Nanobody variants against an avian histidine--tRNA ligase

The surface this nanobody covers is the side of a helix and the loop segments beside it, a patch of leucines and aromatic rings with polar and charged residues around them. It belongs to a cytoplasmic-like histidine--tRNA ligase from birds (Neognathae). All structures and binding effects described here are computed rather than measured.

Target sequence: MSCVFPRGRSLPPARLSPQAAGEKVRATETEVLVATPQKHLLTARLKLISELWDAGIKAEMLYKKDPKLLKQLQYCEDTGIPLAAIVGEQELTDGVVKLRDVATREEVDIPREKLVAEIRRRLAP

Starting nanobody: EVQLVESGGGLVQPGGSLTLSCAASGSISNIEVMAWYRQAPGKKRELVAGINIDGETDYADSVKGRFTISRDNAKNSVYLQMNSLRAEDTAVYYCAVIKFYSGSRRHWGQGTLVTVSS

Here is the predicted structure of the unmutated complex.
């Protein structure tokens, strides 16, 4: 519900609504949730989130034993995380990450090596 | 704050074995994942293995079948059994813990050096 459109660290006040800039306080500063539909992809998720952290991207993931993808996406909506980077077995096989804009629900497969650049572009003011 | 103490590194011949240990202390609640990373000279730090609180493990492809990660939740410790060591495994090995909370954070140890050389 309260996910903020990812326009970088200084969210433009007009992008999401006529609300004044900074009036809506997000529950977290996290920019990207690393999400999975499968529980057995621990190393893949750790490798991805480590790459995002090394690039200076504020990322987190949920550590539940059997995480449902819908609950992970609901967490983004509830906390204001604008992007989800979704990785399952098919994405690993294809060498992509499914990047979801939480507000618009649009999903695009991004080659793994282009992911950091794409995230930065979407978060830029 | 979390303190991490690694041990068990050393010099070993190719084909040899070592066990690395890491004990976490201090603010140790909410440790969901413990992991080993390594950094070889001139390379970026890379993930080697991870283990979550439920015992789910996974490994980098380069070490699968040779390395085994385990944890002792009562001691807040993680171990890395390294078998069939190769020259390319030479690196400083870092223990990491990840605490779940908003903005998930990785905490590092000081590292322990493993040298594989004949």
């Amino acid at each position: 519900m309260s996910c903020v459109f990812p326009r970088g660290r200084s969210l433009p006040p007009a992008r999401l609504s006529p609300q004044a800039a900074g009036e809506k306080v997000r529950a977290t500063e996290t920019e990207v949730l690393v999400a999975t539909p499968q529980k057995h992809l621990l190393t893949a998720r750790l490798k991805l989130i480590s790459e995002l952290w090394d690039a200076g991207i504020k990322a987190e993931m949920l550590y539940k034993k059997d995480p449902k993808l819908l609950k992970q996406l609901q967490y983004c909506e509830d906390t204001g995380i604008p992007l989800a980077a979704i990785v399952g077995e098919q994405e690993l096989t294809d060498g992509v990450v499914k990047l979801r804009d939480v507000a618009t629900r649009e999903e695009v497969d991004i080659p793994r090596e282009k992911l950091v650049a794409e995230i930065r572009r979407r978060l830029a003011p | 704050e979390v303190q991490l103490v690694e041990s068990g590194g050393g010099l070993v011949q190719p084909g040899g074995s070592l066990t690395l240990s890491c004990a976490a202390s201090g603010s140790i609640s909410n440790i969901e994942v413990m992991a080993w990373y390594r950094q070889a000279p001139g390379k970026k730090r890379e993930l080697v293995a991870g283990i979550n609180i439920d015992g789910e493990t996974d490994y980098a492809d380069s070490v699968k079948g040779r390395f085994t990660i385990s944890r002792d939740n009562a001691k807040n410790s993680v171990y890395l059994q390294m078998n069939s060591l190769r020259a390319e495994d030479t690196a400083v090995y870092y223990c990491a813990v990840i605490k779940f909370y908003s903005g998930s954070r990785r905490h590092w140890g000081q590292g322990t050096l493993v040298t594989v050389s004949s």

Numbering runs sequentially along each chain, not by an antibody scheme. In the starting model, the binder's CDR1 lies against target Leu46 and Tyr63, CDR2 meets target His40, Leu42 and Thr43, and CDR3 reaches from target Ser50 and Trp53 to Leu62 and Tyr63. The binder's framework also touches the helix, through Tyr37 and Leu47. Each trial is made from the current lead, the best design so far, and compared with it.

Here's the takeaway for Glu56Leu with Asp58Val: predicted binding deteriorates. In the starting CDR2, Glu56 hydrogen-bonds to the backbone of target His40, while Asp58 rests against target Leu42 and hydrogen-bonds to Thr43. Neither new side chain can make such bonds, but the variant cannot be placed reliably, so the cause is uncertain. The start remains the lead.

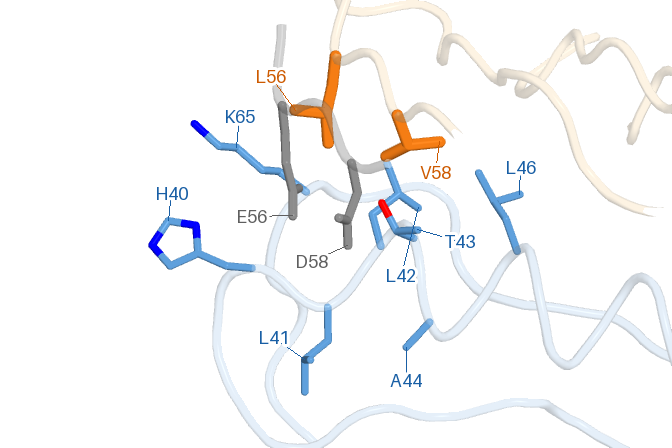
Asp58Val and Glu56Leu near target His40, Leu42 and Thr43, with old side chains gray, new ones orange and target residues blue. In every panel, a dashed line is a polar contact in that particular model; some don't hold up in repeat predictions, and the text doesn't count them.

With Val33Tyr and Ser102Leu, the binder is predicted to hold the target less firmly. Val33 in CDR1 sits against target Leu46 and Tyr63, whereas Ser102 in CDR3 only grazes target Thr28. A tyrosine may be too large for the valine's place, though there is no trustworthy pose to confirm it. Neither mutation is kept.

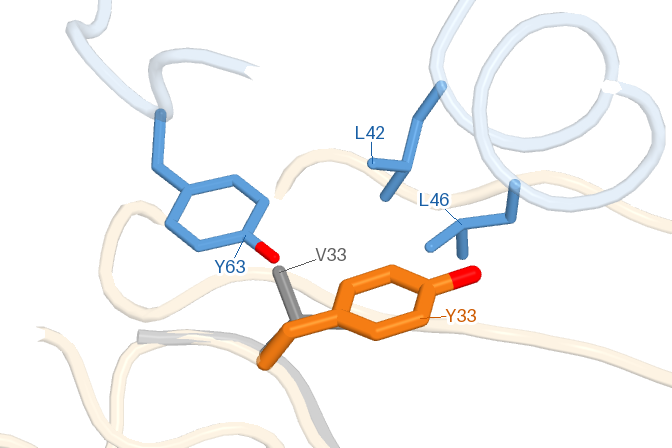
Val33Tyr, laid onto the earlier pose, with target Leu42, Leu46 and Tyr63.

All told, the Val33Trp and Ser104Thr variant is expected to bind more weakly. It puts an even larger ring where the valine meets target Leu46 and Tyr63, and adds a methyl to a CDR3 serine lying against target Glu60. Crowding is again plausible, but the new contacts are unresolved, and the lead stands.

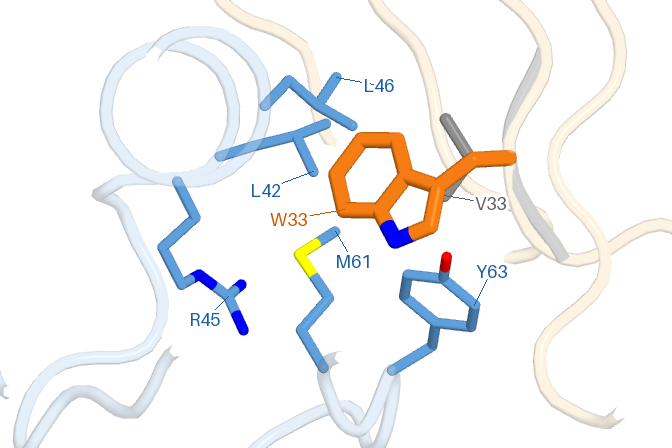
Val33Trp, laid onto the earlier pose, with target Leu46, Met61 and Tyr63.

The Asp58Ala form of the binder is predicted to grip the target far more tightly. Alanine keeps the packing against target Leu42 and Thr43 while giving up the aspartate's hydrogen bonds to Thr43, and the binder shifts. Its Val33 now reaches target Leu42, its Tyr37 trades a hydrogen bond with target Ser50 for one with the Leu46 backbone, and framework Arg45 forms a salt bridge with target Asp54. Binder Tyr59 and Arg106 lose their bonds to target Thr43 and Ser50, respectively.

My reading is that holding a carboxylate beside a leucine costs more in lost hydration than its hydrogen bonds repay, and that a small methyl lets the whole face settle. Asp58Ala is carried forward.

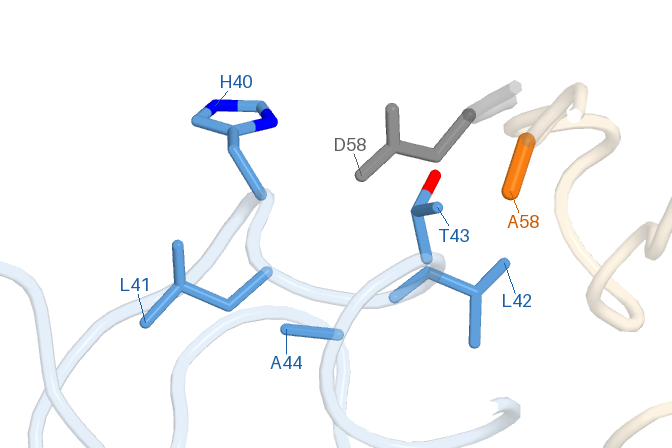
Asp58Ala beside target Leu42 and Thr43.

For the Ser104Leu and Arg106Trp variant, computed binding is far worse. In the current lead, the Ser104 backbone hydrogen-bonds to target Thr30, whereas the leucine merely brushes target Glu60. Tryptophan keeps the arginine's contact with target Trp53 and adds Ile49, but the pose moves, separating binder Arg45 from target Asp54 and breaking the bond from binder Glu56 to target Tyr63. The added hydrophobic contact apparently cannot compensate, and both mutations are dropped.

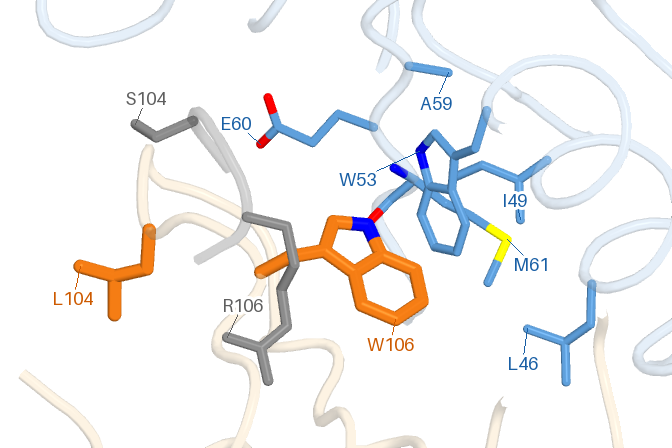
Ser104Leu and Arg106Trp near target Ile49, Trp53 and Glu60, with the old binder laid onto the new pose.

The takeaway for Gly50Tyr with Ala58Phe is that predicted binding deteriorates sharply. Gly50 in CDR2 lies just within reach of target Leu42 and Leu46, and Ala58 fits against target Leu42 and Thr43. Aromatic rings here could hold the binder off the helix, though no dependable pose emerges. The lead is unchanged.

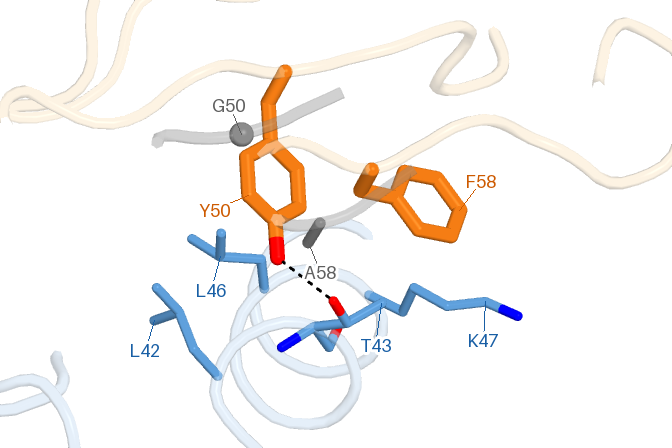
Gly50Tyr and Ala58Phe with target Leu42, Thr43, Leu46 and Lys47.

With Tyr59Thr and Ile98Phe, the modelled binder holds the target less firmly. Position 59 hardly meets target Thr43 either way. In CDR3, phenylalanine retains the isoleucine's contacts with target Trp53 and Met61 and adds Leu46 and Ile49. However, binder Arg45 loses its salt bridge, and binder Glu56 its bonds to target His40 and Tyr63. The ring may gain local packing at the expense of fit elsewhere. The pair is set aside.

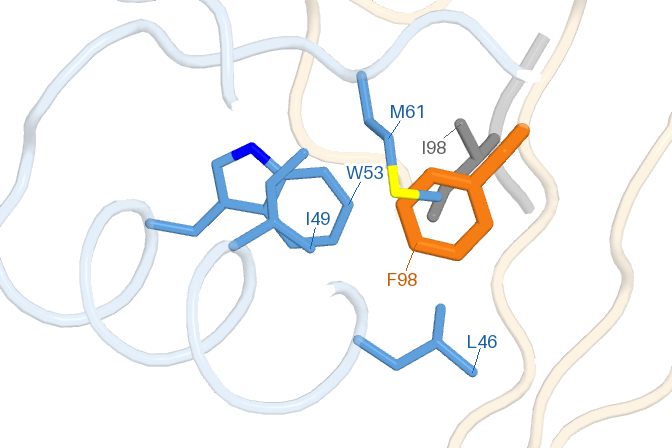
Ile98Phe among target Leu46, Ile49, Trp53 and Met61.

All told, the Phe100Gln and Ser104Gly variant is predicted to bind more strongly. Phe100 lay against target Leu62 and Lys64, and glutamine keeps Leu62 while exchanging Lys64 for Tyr75. Gly104 preserves the backbone bond to target Thr30 and adds bonds to Trp53 and the Ala59 backbone. Binder Glu32 gains bonds to the backbone of target Tyr63 and Lys64, although binder Asn52 loses its bond to Tyr63. Glycine's flexibility may let CDR3 lie closer, but the credit cannot be divided. Both mutations join the lead.

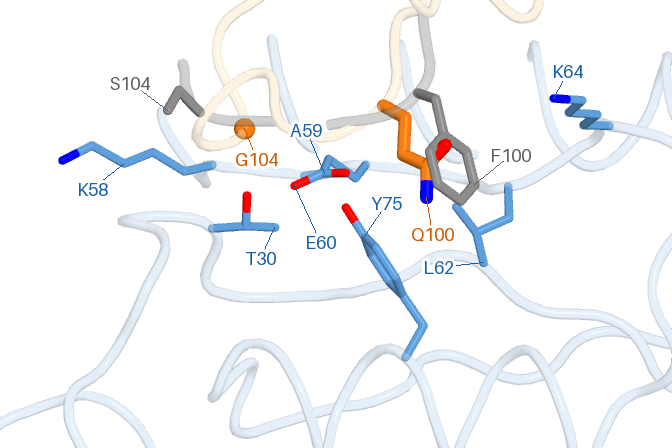
Ser104Gly and Phe100Gln with target Thr30, Ala59, Leu62 and Tyr75.

The Ala35Glu and Glu56Asn form is expected to grip far less tightly. Binder Ala35 sits at the edge of target Leu46, and Glu56 both touches and hydrogen-bonds to target His40 and Tyr63. A charge beside that leucine, or a shorter reach from position 56, could be responsible, but the variant has no reliable placement. Neither is retained.

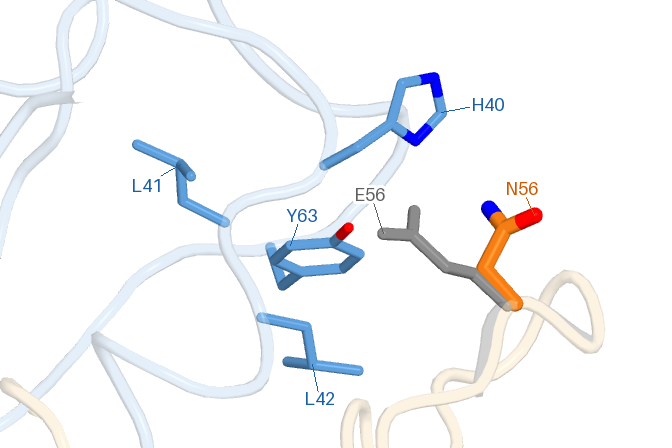
Glu56Asn, laid onto the earlier pose, with target His40, Leu42 and Tyr63.

For the Gly50Trp and Glu56Gln variant, the modelled interface binds far worse. Where glycine made little contact, tryptophan spreads over target Leu42, Leu46, Met61 and Tyr63, while position 56 leaves target His40 and Tyr63 for Lys65. The binder shifts and picks up other contacts, but its Glu32 loses its bonds to the target backbone and its Val33 comes off target Leu42. I suspect the indole acts as a wedge. The current lead stays.

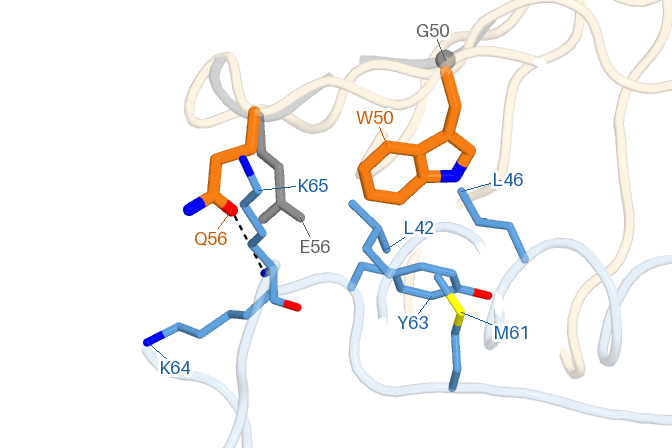
Glu56Gln and Gly50Trp near target Leu46, Tyr63 and Lys65, with the old binder laid onto the new pose.

Here's the takeaway for Tyr101Phe: predicted binding holds about steady. This CDR3 ring still lies against target Tyr75, and its backbone still bonds to target Glu60. The hydrogen bond to Tyr75 goes, as does the contact between binder Glu56 and target His40. The hydroxyl therefore seems dispensable, but the lead keeps its tyrosine.

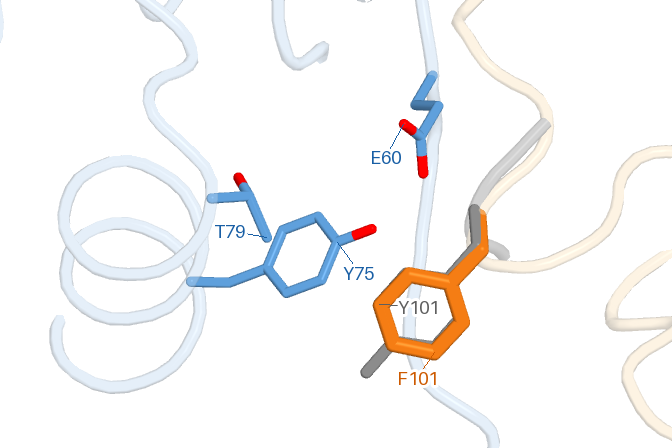
Tyr101Phe with target Glu60, Tyr75 and Thr79.

With Glu32Leu and Val33Tyr, the binder is predicted to hold the target much less firmly. Leu32 touches target Tyr63 but cannot reproduce the glutamate's bonds to the backbone there. Tyr33 only skims Tyr63, where valine nestled among target Leu42, Leu46 and Tyr63. The pose shifts, and framework Leu47 leaves target Thr43. This again suggests limited room at position 33, though the mutation is not isolated. Both are discarded.

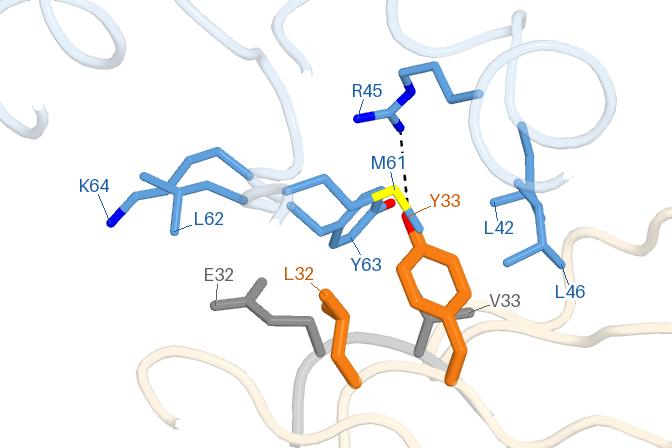
Val33Tyr and Glu32Leu with target Leu42, Leu46, Tyr63 and Lys64.

All told, the Gly50Leu and Glu56Tyr variant is computed to bind far more weakly. Leu50 gains nothing over glycine, making only glancing contact with target Leu46. Tyr56 lies against target Leu42 and Lys65, without the glutamate's bonds to His40 and Tyr63. As the binder moves, CDR3 gains contacts along target Thr28 to Thr30, but CDR1 loses the Glu32 bonds and some Val33 packing, apparently a poor exchange. The lead is unchanged.

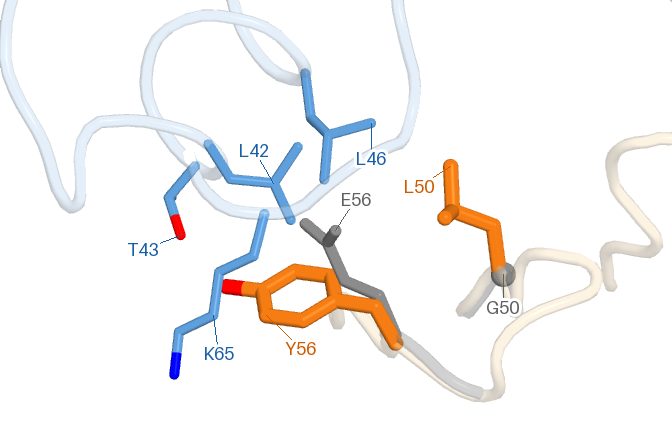
Glu56Tyr and Gly50Leu near target Leu42, Leu46 and Lys65, with the old binder laid onto the new pose.

The Arg105Glu form is predicted to grip about as tightly as the current lead. The arginine only brushes target Glu29 and Trp53, while glutamate forms a salt bridge with target Lys58. Ion pairs that compete with water often yield little, which may be why the charge reversal hardly registers. Arg105 stays.

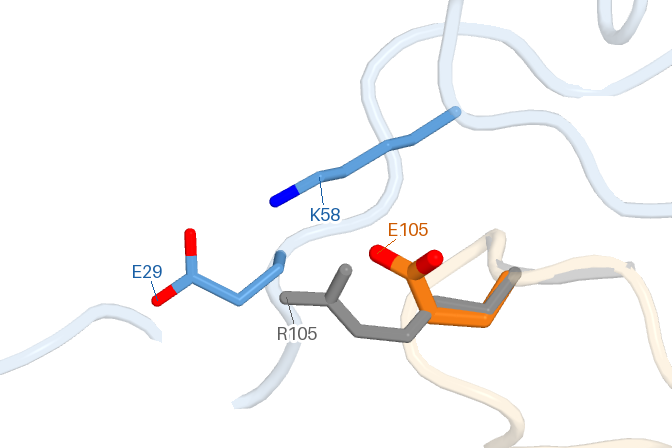
Arg105Glu with target Glu29 and Lys58.

For the Asn52Ala and Arg106Gly variant, predicted binding is far better. Ala52 in CDR2 still touches target Tyr63, and the binder's own Asp54 now packs against that ring and hydrogen-bonds to it. Gly106 gives up the arginine's salt bridge with target Asp54 and most of its contact with Trp53, while binder Ile98 gains target Ile49. Binder Glu56 lets go of target His40, and Glu32 loses its bond to target Lys64. Trimming may let neighbouring residues fit better, though the contacts do not fully explain so large a gain. Both mutations are carried forward.

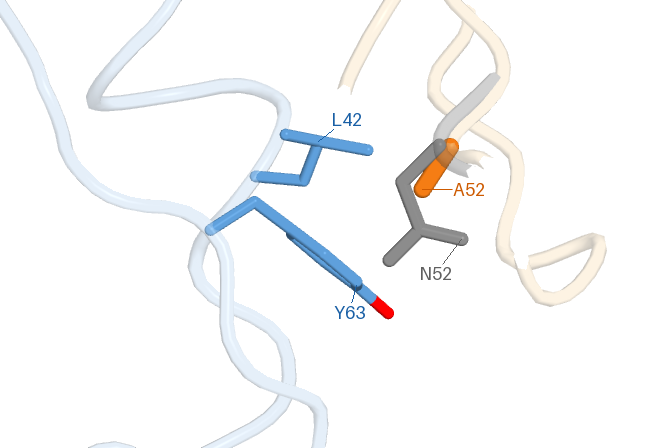
Asn52Ala beside target Leu42 and Tyr63.

The takeaway for Gly50Trp with Ser102Arg is that modelled binding deteriorates. Unlike glycine, tryptophan presses against target Leu42, Leu46 and Lys65 and bonds to Thr43. Arg102 loses the serine's hydrogen bonds to target Glu60 and scarcely reaches target Arg26 to Thr28. The shifted binder gains salt bridges to target Lys65, but its Val33 leaves target Leu46 and Tyr63. Bulk at position 50 again seems to dislodge CDR1, and neither mutation is kept.

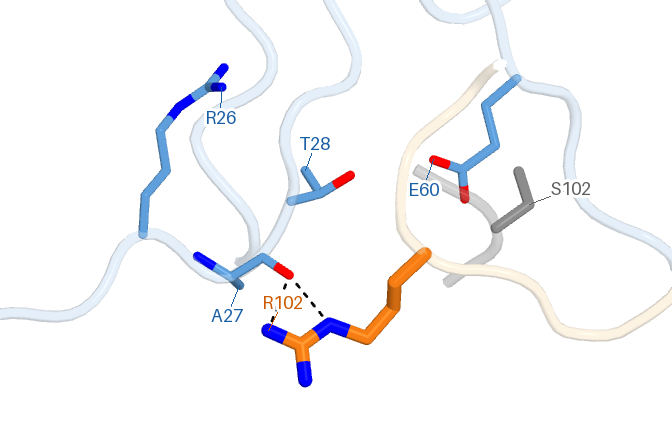
Ser102Arg with target Arg26, Ala27, Thr28 and Glu60.

The best design overall carries Asn52Ala, Asp58Ala, Phe100Gln, Ser104Gly and Arg106Gly. It is predicted to bind far better than the start, and its interface is modelled with confidence.

Final sequence: EVQLVESGGGLVQPGGSLTLSCAASGSISNIEVMAWYRQAPGKKRELVAGIAIDGETAYADSVKGRFTISRDNAKNSVYLQMNSLRAEDTAVYYCAVIKQYSGGRGHWGQGTLVTVSS

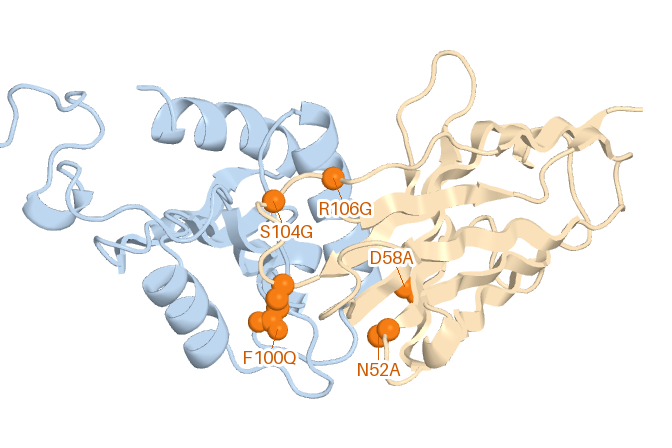
The whole final complex, with the target pale blue, the binder pale orange and side chains that differ from the start as orange spheres.

The predictions favor a binder that covers this target's hydrophobic patch with moderate aliphatic side chains: Val33 on target Leu42, Leu46 and Tyr63, Ile98 on target Leu46, Ile49, Trp53 and Met61, and Leu47 along the helix. Framework Tyr37 and Trp108 add aromatic contact at target Ser50, and Arg45 pairs with target Asp54. The binder's acidic Glu32, Asp54 and Glu56 supply hydrogen bonds around target Tyr63. In CDR3, the favored arrangement has a ring at 101 against target Tyr75, Ser102 bonded to target Glu60, and the Gly104 backbone bonded to target Thr30, Trp53 and Ala59. Position 105 tolerates either charge.

Elsewhere on the binder, the predictions favor small residues: alanine at 52 and 58, and glycine at 50, 104 and 106. Only Asp58Ala shows this on its own, and the rest is inferred from paired mutations. With the same caution, they disfavor large rings at 33, 58, 98 and 106, bulk at 50, a charge at 35, and replacing Glu32 or Glu56. On this surface, a larger side chain that adds local contacts tends to cost others across the interface, so the models favor a close overall fit.